Biochemist: The target is a bacterial HTH araC/xylS-type domain-containing protein.

Target sequence: MKEKTKEKFPLKIIKDKLTGRYKAATSIDKLNDETKNIRRELSFIETDYTILLGDIRGLLSEATMRSKKKADPRLYWLIGENIIRFIERLNDLGFYLLKQNITFAADIGMSESSIGKIISFRKRFSKISMLDQKISWSKYRDNKALTNL

Starting minibinder: MTIPEFFRQSPDFDSVELDEDGKVIAILAEDFDFDKYDSIDDLFFQLLKQYVFGSDFVEPRNQ

Modelled complex:
Amino acid sequence: MKEKTKEKFPLKIIKDKLTGRYKAATSIDKLNDETKNIRRELSFIETDYTILLGDIRGLLSEATMRSKKKADPRLYWLIGENIIRFIERLNDLGFYLLKQNITFAADIGMSESSIGKIISFRKRFSKISMLDQKISWSKYRDNKALTNL
Amino acid sequence: MTIPEFFRQSPDFDSVELDEDGKVIAILAEDFDFDKYDSIDDLFFQLLKQYVFGSDFVEPRNQ
Repeated sequence: MKEKTKEKFPLKIIKDKLTGRYKAATSIDKLNDETKNIRRELSFIETDYTILLGDIRGLLSEATMRSKKKADPRLYWLIGENIIRFIERLNDLGFYLLKQNITFAADIGMSESSIGKIISFRKRFSKISMLDQKISWSKYRDNKALTNL
Repeated sequence: MTIPEFFRQSPDFDSVELDEDGKVIAILAEDFDFDKYDSIDDLFFQLLKQYVFGSDFVEPRNQ
């Protein structure tokens, strides 16, 4: 089994004797090969994002079927968990989303503020077992003092 | 846009040229901060990732 490691670019770095300036040299073929690897990773990331959206939409559908006023906070915790895990994987690959909450809001169909509150909520509770299911999502959303479980 | 053209946009380079042998030569800026990156390889990796994911991926856009 072949384990992938972080590979160093084959760069040659020299100090130009005439100018005292540093220069870096590589081949265009090496840059193109690495571009292909990055595009392959992008394809996987795009697939993962599509799956993420489907999972979040399923959780939202479940949360809103019961009662919007007394929505189960554990479903919103799971939404936040899914978002955070995707962002962590993206960052581990060396990428980031610009305008992250705007993007999720548009694709999920929630307000940007709601996305931010879901992420903040998940970060406040590292384990789903810390949640009191008798307390609704809206109470957790609107009262940051509910952090003591 | 080509990889050398994209790299030329970085303030970390004074110039980036592709020669006829397929060699890409980047002249580091005079004020290049060697502490900004873990290595020059990291600079090239970061730029190449931005090239692939640039403005298009930085914002996974609405449909």

Structural biologist: All structures and binding changes here are computed predictions, not laboratory measurements.

Biochemist: How does the binder's D41->E look for binding?

Structural biologist: Promising: predicted binding improves. In the binder's second helix, aspartate touches target K8, F9 and L11, while the longer glutamate keeps only L11. The contacts don't explain the gain, but this mutant becomes the parent, our running best.

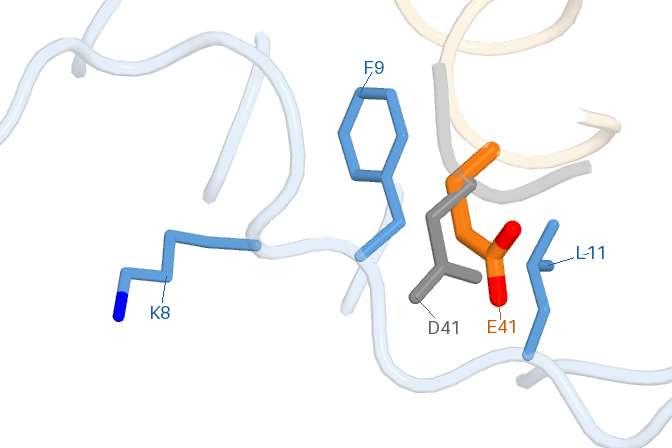
D41->E near target K8, F9 and L11, with the old side chain gray, the new orange and target residues blue. In every panel, a dashed line is a polar contact in that particular model; only those that persist from model to model count as bonds in the text.

Biochemist: Tell me plainly whether V58->Q/P60->K/R61->I helps or harms.

Structural biologist: It helps, by prediction. These positions late in the second helix had no steady target contact. Now Q58 hydrogen-bonds to target T103, K60 forms a salt bridge with target E46, and I61 rests against target Y49 and T103. The extended interface probably explains the gain, and all three carry forward.

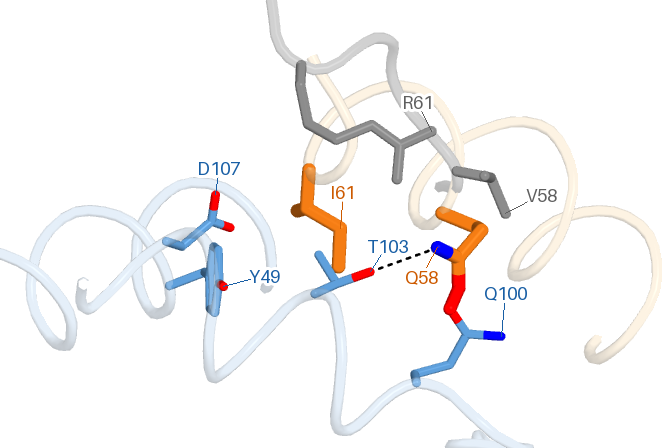
V58->Q and R61->I near target Y49, T103 and D107.

Biochemist: Would dropping K49->R mean missing a better binder?

Structural biologist: No, predicted binding is about the same. Like lysine, arginine touches target I38 and F95 and hydrogen-bonds to the L93 backbone. It gains a salt bridge to target E41 but loses G94, perhaps an even trade. The parent stays.

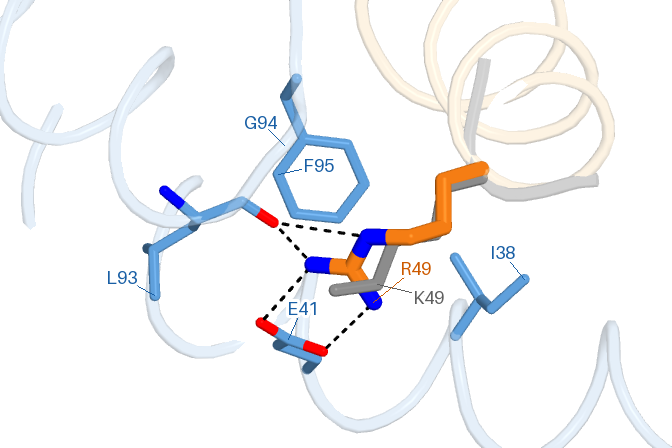
K49->R near target I38, E41, L93, G94 and F95.

Biochemist: What happens when the binder carries L48->N?

Structural biologist: Predicted binding deteriorates sharply. The second-helix leucine nestles against L31, E34, T35 and I38 on a target helix. Asparagine holds no steady contact, and the binder shifts. A polar amide seems a poor replacement on this largely greasy patch.

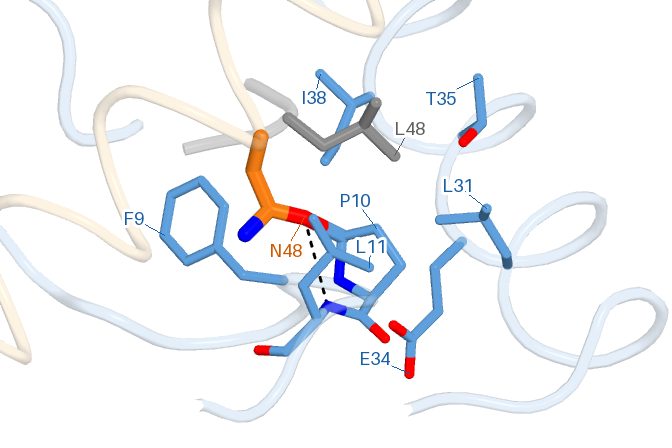
L48->N near target L31, E34, T35 and I38.

Biochemist: Is L18->A/K23->R/D35->V likely to hurt the interaction?

Structural biologist: Yes, badly: the prediction cannot place the binder reliably. In the parent, first-strand L18 meets target I28, K23 grazes target T26, and loop residue D35 has no steady partner. Shrinking the leucine may remove hydrophobic support, but the three effects can't be separated.

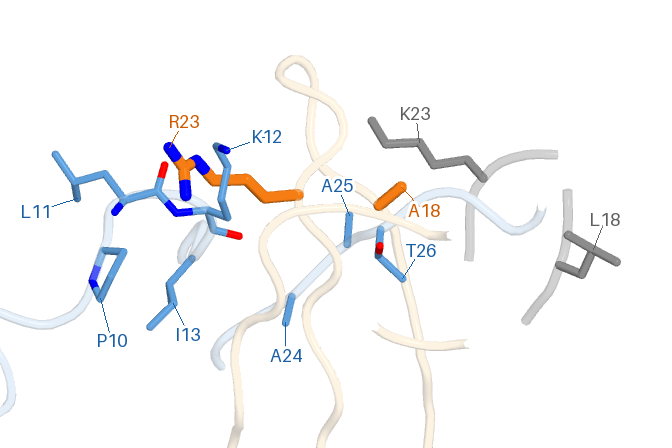
K23->R and L18->A laid onto the parent's pose, near target A24, A25 and T26.

Biochemist: Is D35->G/F44->Y/F53->K expected to keep, gain or lose binding?

Structural biologist: It is expected to lose a great deal, with no dependable bound arrangement. The parent's F44 lies against the target's A24 to T26 strand, and its F53 sits among target L42, L90, F95, Y96 and L97. A charge in that hydrophobic pocket is a plausible culprit, though tyrosine's hydroxyl or the flexible glycine could contribute.

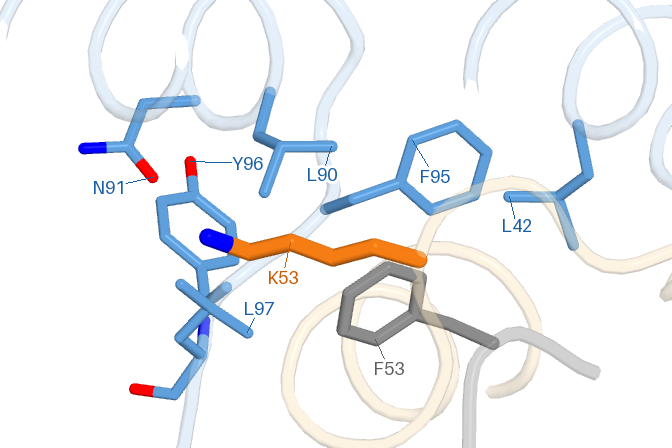
F53->K laid onto the parent's pose, among target L42, L90, F95, Y96 and L97.

Biochemist: How does I27->E/K49->R/G54->E look?

Structural biologist: Very promising: predicted binding improves greatly. On the binder's second strand, E27 keeps isoleucine's contacts with target R21 and K23 and adds a salt bridge to R21. R49 again pairs with target E41, and E54 reaches target L98, which glycine did not. Since K49->R alone was neutral, the glutamates or the combination probably matter. This is the new parent.

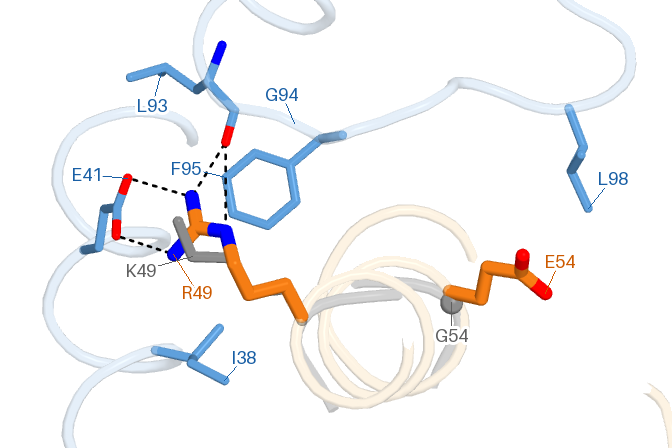
K49->R and G54->E near target I38, E41, F95 and L98.

Biochemist: Does D14->E/Q50->G/E54->W help or harm?

Structural biologist: It harms predicted binding severely. E14 preserves aspartate's salt bridge to target R21. However, G50 loses glutamine's contact with target Y96, including a hydrogen bond to its backbone, and W54 gives up target L98. I suspect the lost grip on that target loop, and glycine may also loosen the binder's helix.

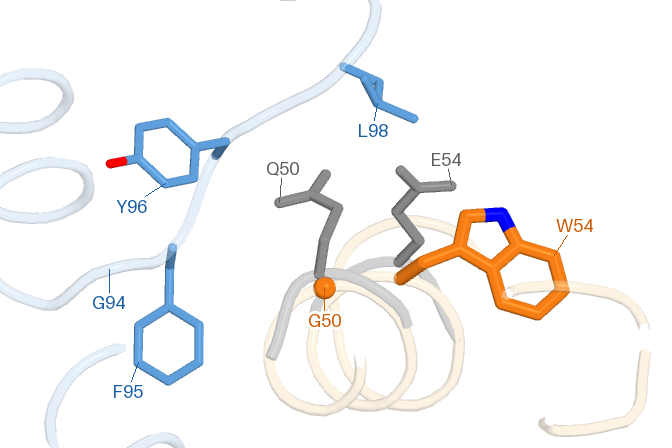
Q50->G and E54->W near target F95, Y96 and L98.

Biochemist: I'm tempted to drop I25->V. Would I miss a better binder?

Structural biologist: No, it is predicted to bind about equally. Both β-branched side chains suit a strand and touch target K23, so the extra carbon appears dispensable. The parent keeps isoleucine.

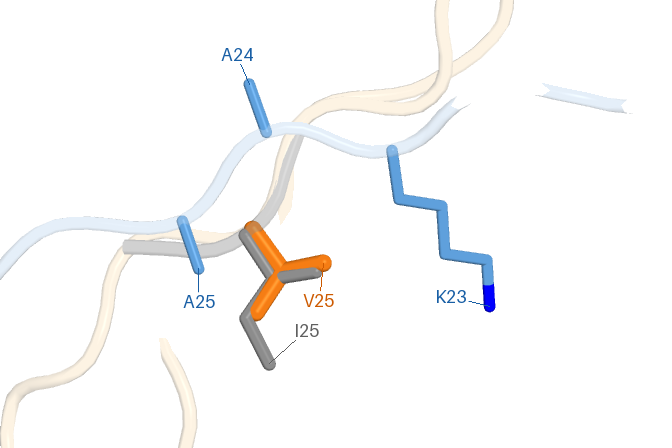
I25->V near target K23, A24 and A25.

Biochemist: What happens with the binder's K23->R alone?

Structural biologist: Predicted binding stays level, so it isn't adopted. Lysine only brushes target T26, and arginine brushes T26 and S27. This suggests that L18->A or D35->V drove the earlier triple mutant's loss, although the parent has since changed.

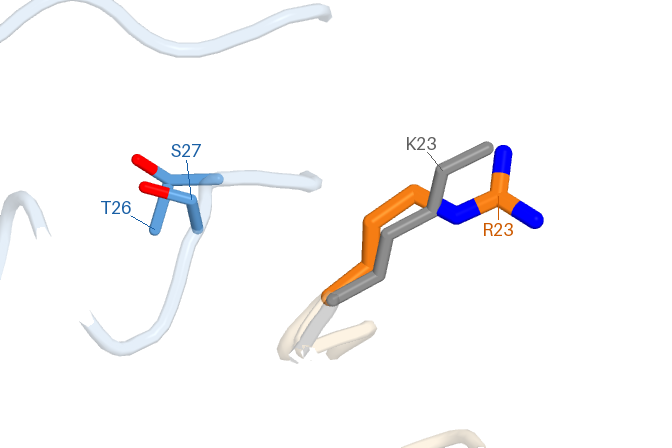
K23->R near target T26 and S27.

Biochemist: Is A29->Y/E41->N/Q50->G likely to hurt?

Structural biologist: Yes, the predicted loss is large. Y29, in a binder loop, loses alanine's faint contact with target R21. N41 trades target L11 for E7, F9 and hydrogen bonds to the K8 and F9 backbone. G50 again lets go of target Y96. Both mutants carrying Q50->G fare badly, which implicates it without isolating it.

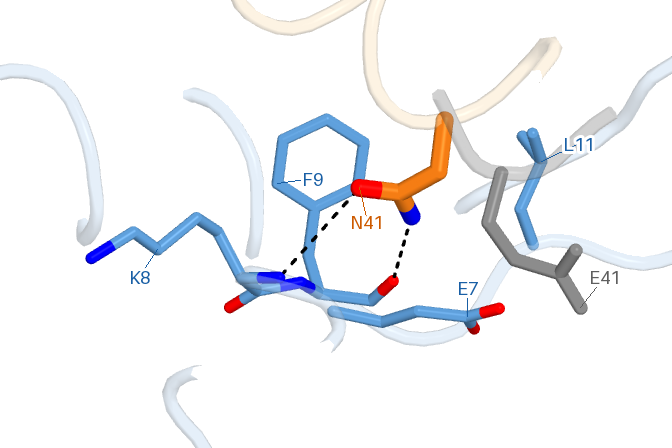
E41->N near target E7, K8, F9 and L11.

Biochemist: Should the binder's V24->Q keep, gain or lose binding?

Structural biologist: It is predicted to lose heavily. Valine pairs its backbone with target T26 and sets its side chain against target I28 and L31. Glutamine merely skims target A24 to T26. The longer polar side chain apparently disrupts both strand pairing and hydrophobic contact.

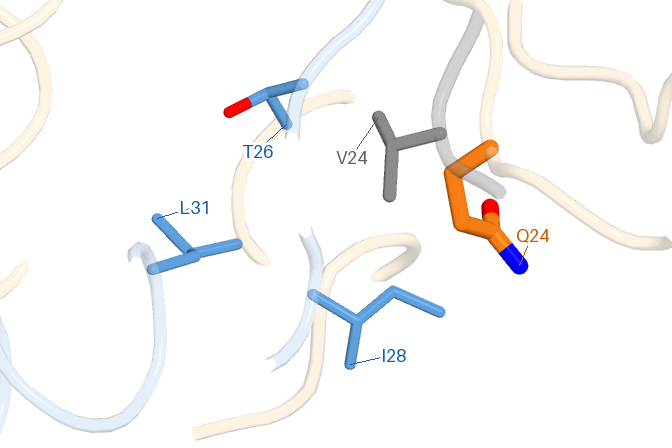
V24->Q near target T26, I28 and L31.

Biochemist: How does R49->K/Q58->I/I61->R look?

Structural biologist: Poor; predicted binding declines. K49 keeps arginine's contacts, salt bridge included. I58 cannot make glutamine's hydrogen bond to the target L98 backbone and only grazes L97 and T103. R61 still touches target Y49 but swaps T103 for a salt bridge with D107. The cost probably lies at binder positions 58 or 61.

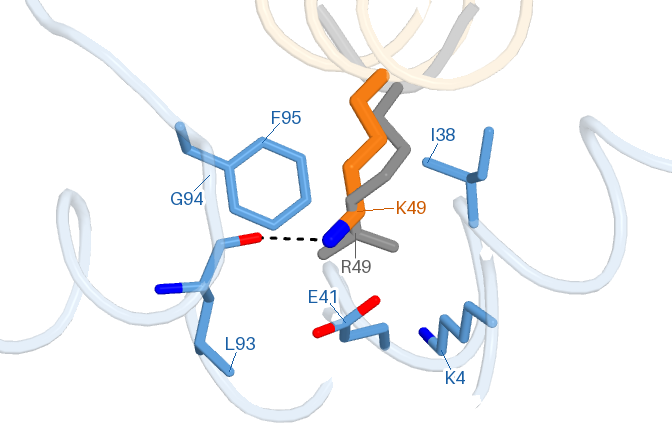
R49->K near target I38, E41, L93 and F95.

Biochemist: Does I3->L/R49->K/Q58->M help or harm?

Structural biologist: It does major harm in the prediction. In the first helix, L3 touches target I28 and L31 as isoleucine did. K49 lacks the salt bridge to target E41 this time, and M58 meets target L97 and T103 without the hydrogen bond to L98. Binder L48 also loses target T35 and I38. Both nonpolar replacements of Q58 accompany losses, hinting that its amide matters.

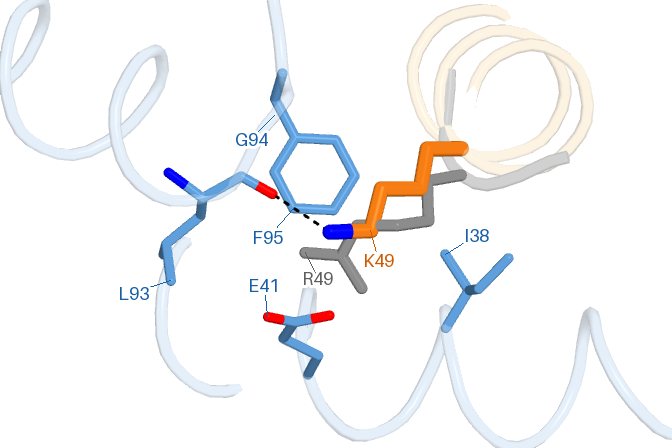
R49->K near target I38, E41, G94 and F95.

Biochemist: Would dropping L28->K/E30->T/Q50->W mean missing a better binder?

Structural biologist: No, drop it; predicted binding falls steeply, with no trustworthy placement. The parent's L28 hydrogen-bonds through its backbone to target R21 and Y22 and leans on Y22, while its E30 touches R21. Adding positive charge and removing negative charge near that arginine may be unfavorable, and tryptophan cannot reproduce the amide with which Q50 holds target Y96.

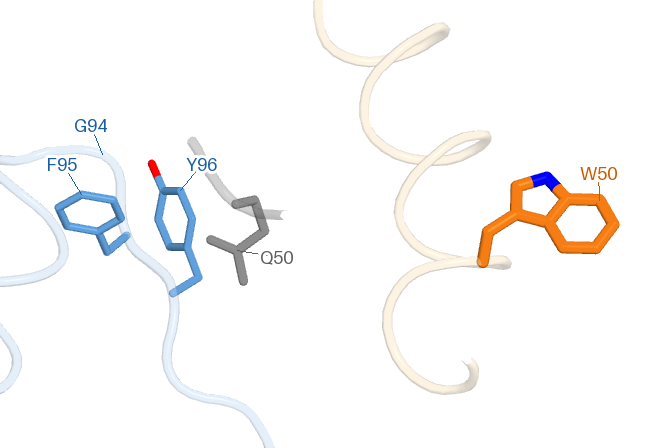
Q50->W laid onto the parent's pose, near target G94, F95 and Y96.

Biochemist: What happens with V24->S/L48->Y/I61->Y?

Structural biologist: Predicted binding deteriorates drastically, again without a reliable complex. Serine probably offers target I28 and L31 too little hydrophobic surface. Tyrosine may crowd the leucine's site among target F9, L31 and I38, or the isoleucine's beside target Y49 and T103. Blame can't be apportioned, though binder positions 24 and 48 each proved sensitive alone.

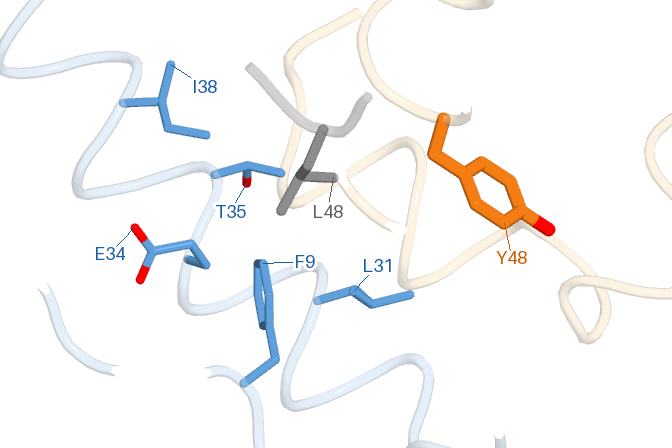
L48->Y laid onto the parent's pose, near target F9, L31, E34, T35 and I38.

Biochemist: Which design comes out best overall?

Structural biologist: The one carrying I27->E/D41->E/K49->R/G54->E/V58->Q/P60->K/R61->I. It is predicted to bind far better than the start, with a confidently modelled interface.

Final sequence: MTIPEFFRQSPDFDSVELDEDGKVIAELAEDFDFDKYDSIEDLFFQLLRQYVFESDFQEKINQ

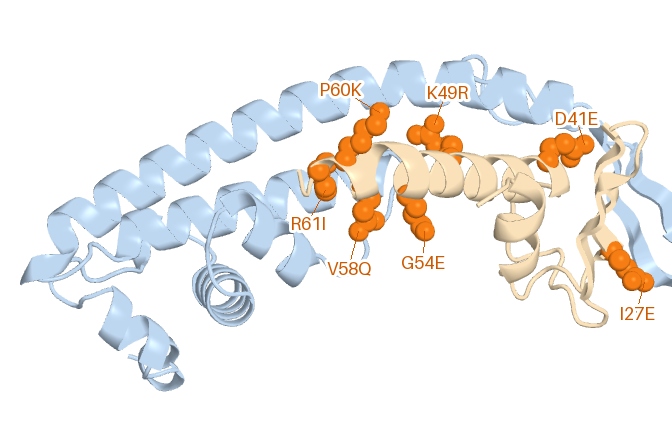
The whole final complex, target pale blue and binder pale orange, with side chains that differ from the start as orange spheres.

Biochemist: What does this target want from a binder?

Structural biologist: The predictions favor a strand paired with the target's Y22 to I28 stretch, plus a helix presenting hydrophobic side chains. The clearest needs are compact, nonpolar V24 against target I28 and L31, and aliphatic L48 against target L31 and I38. Combined substitutions also point to keeping aromatic F44 and F53, and hydrophobic L18, L28 and I61.

Around that core, the predictions favor acidic residues at binder 14 and 27 for target R21, glutamate at 41 and 54, and glutamines at 50 and 58 for the backbone of target Y96 and L98. Binder 23 and 49 tolerate lysine or arginine, and 25 isoleucine or valine. They disfavor polar replacements at 24 and 48 and, less certainly, charge at 53 or removing either glutamine.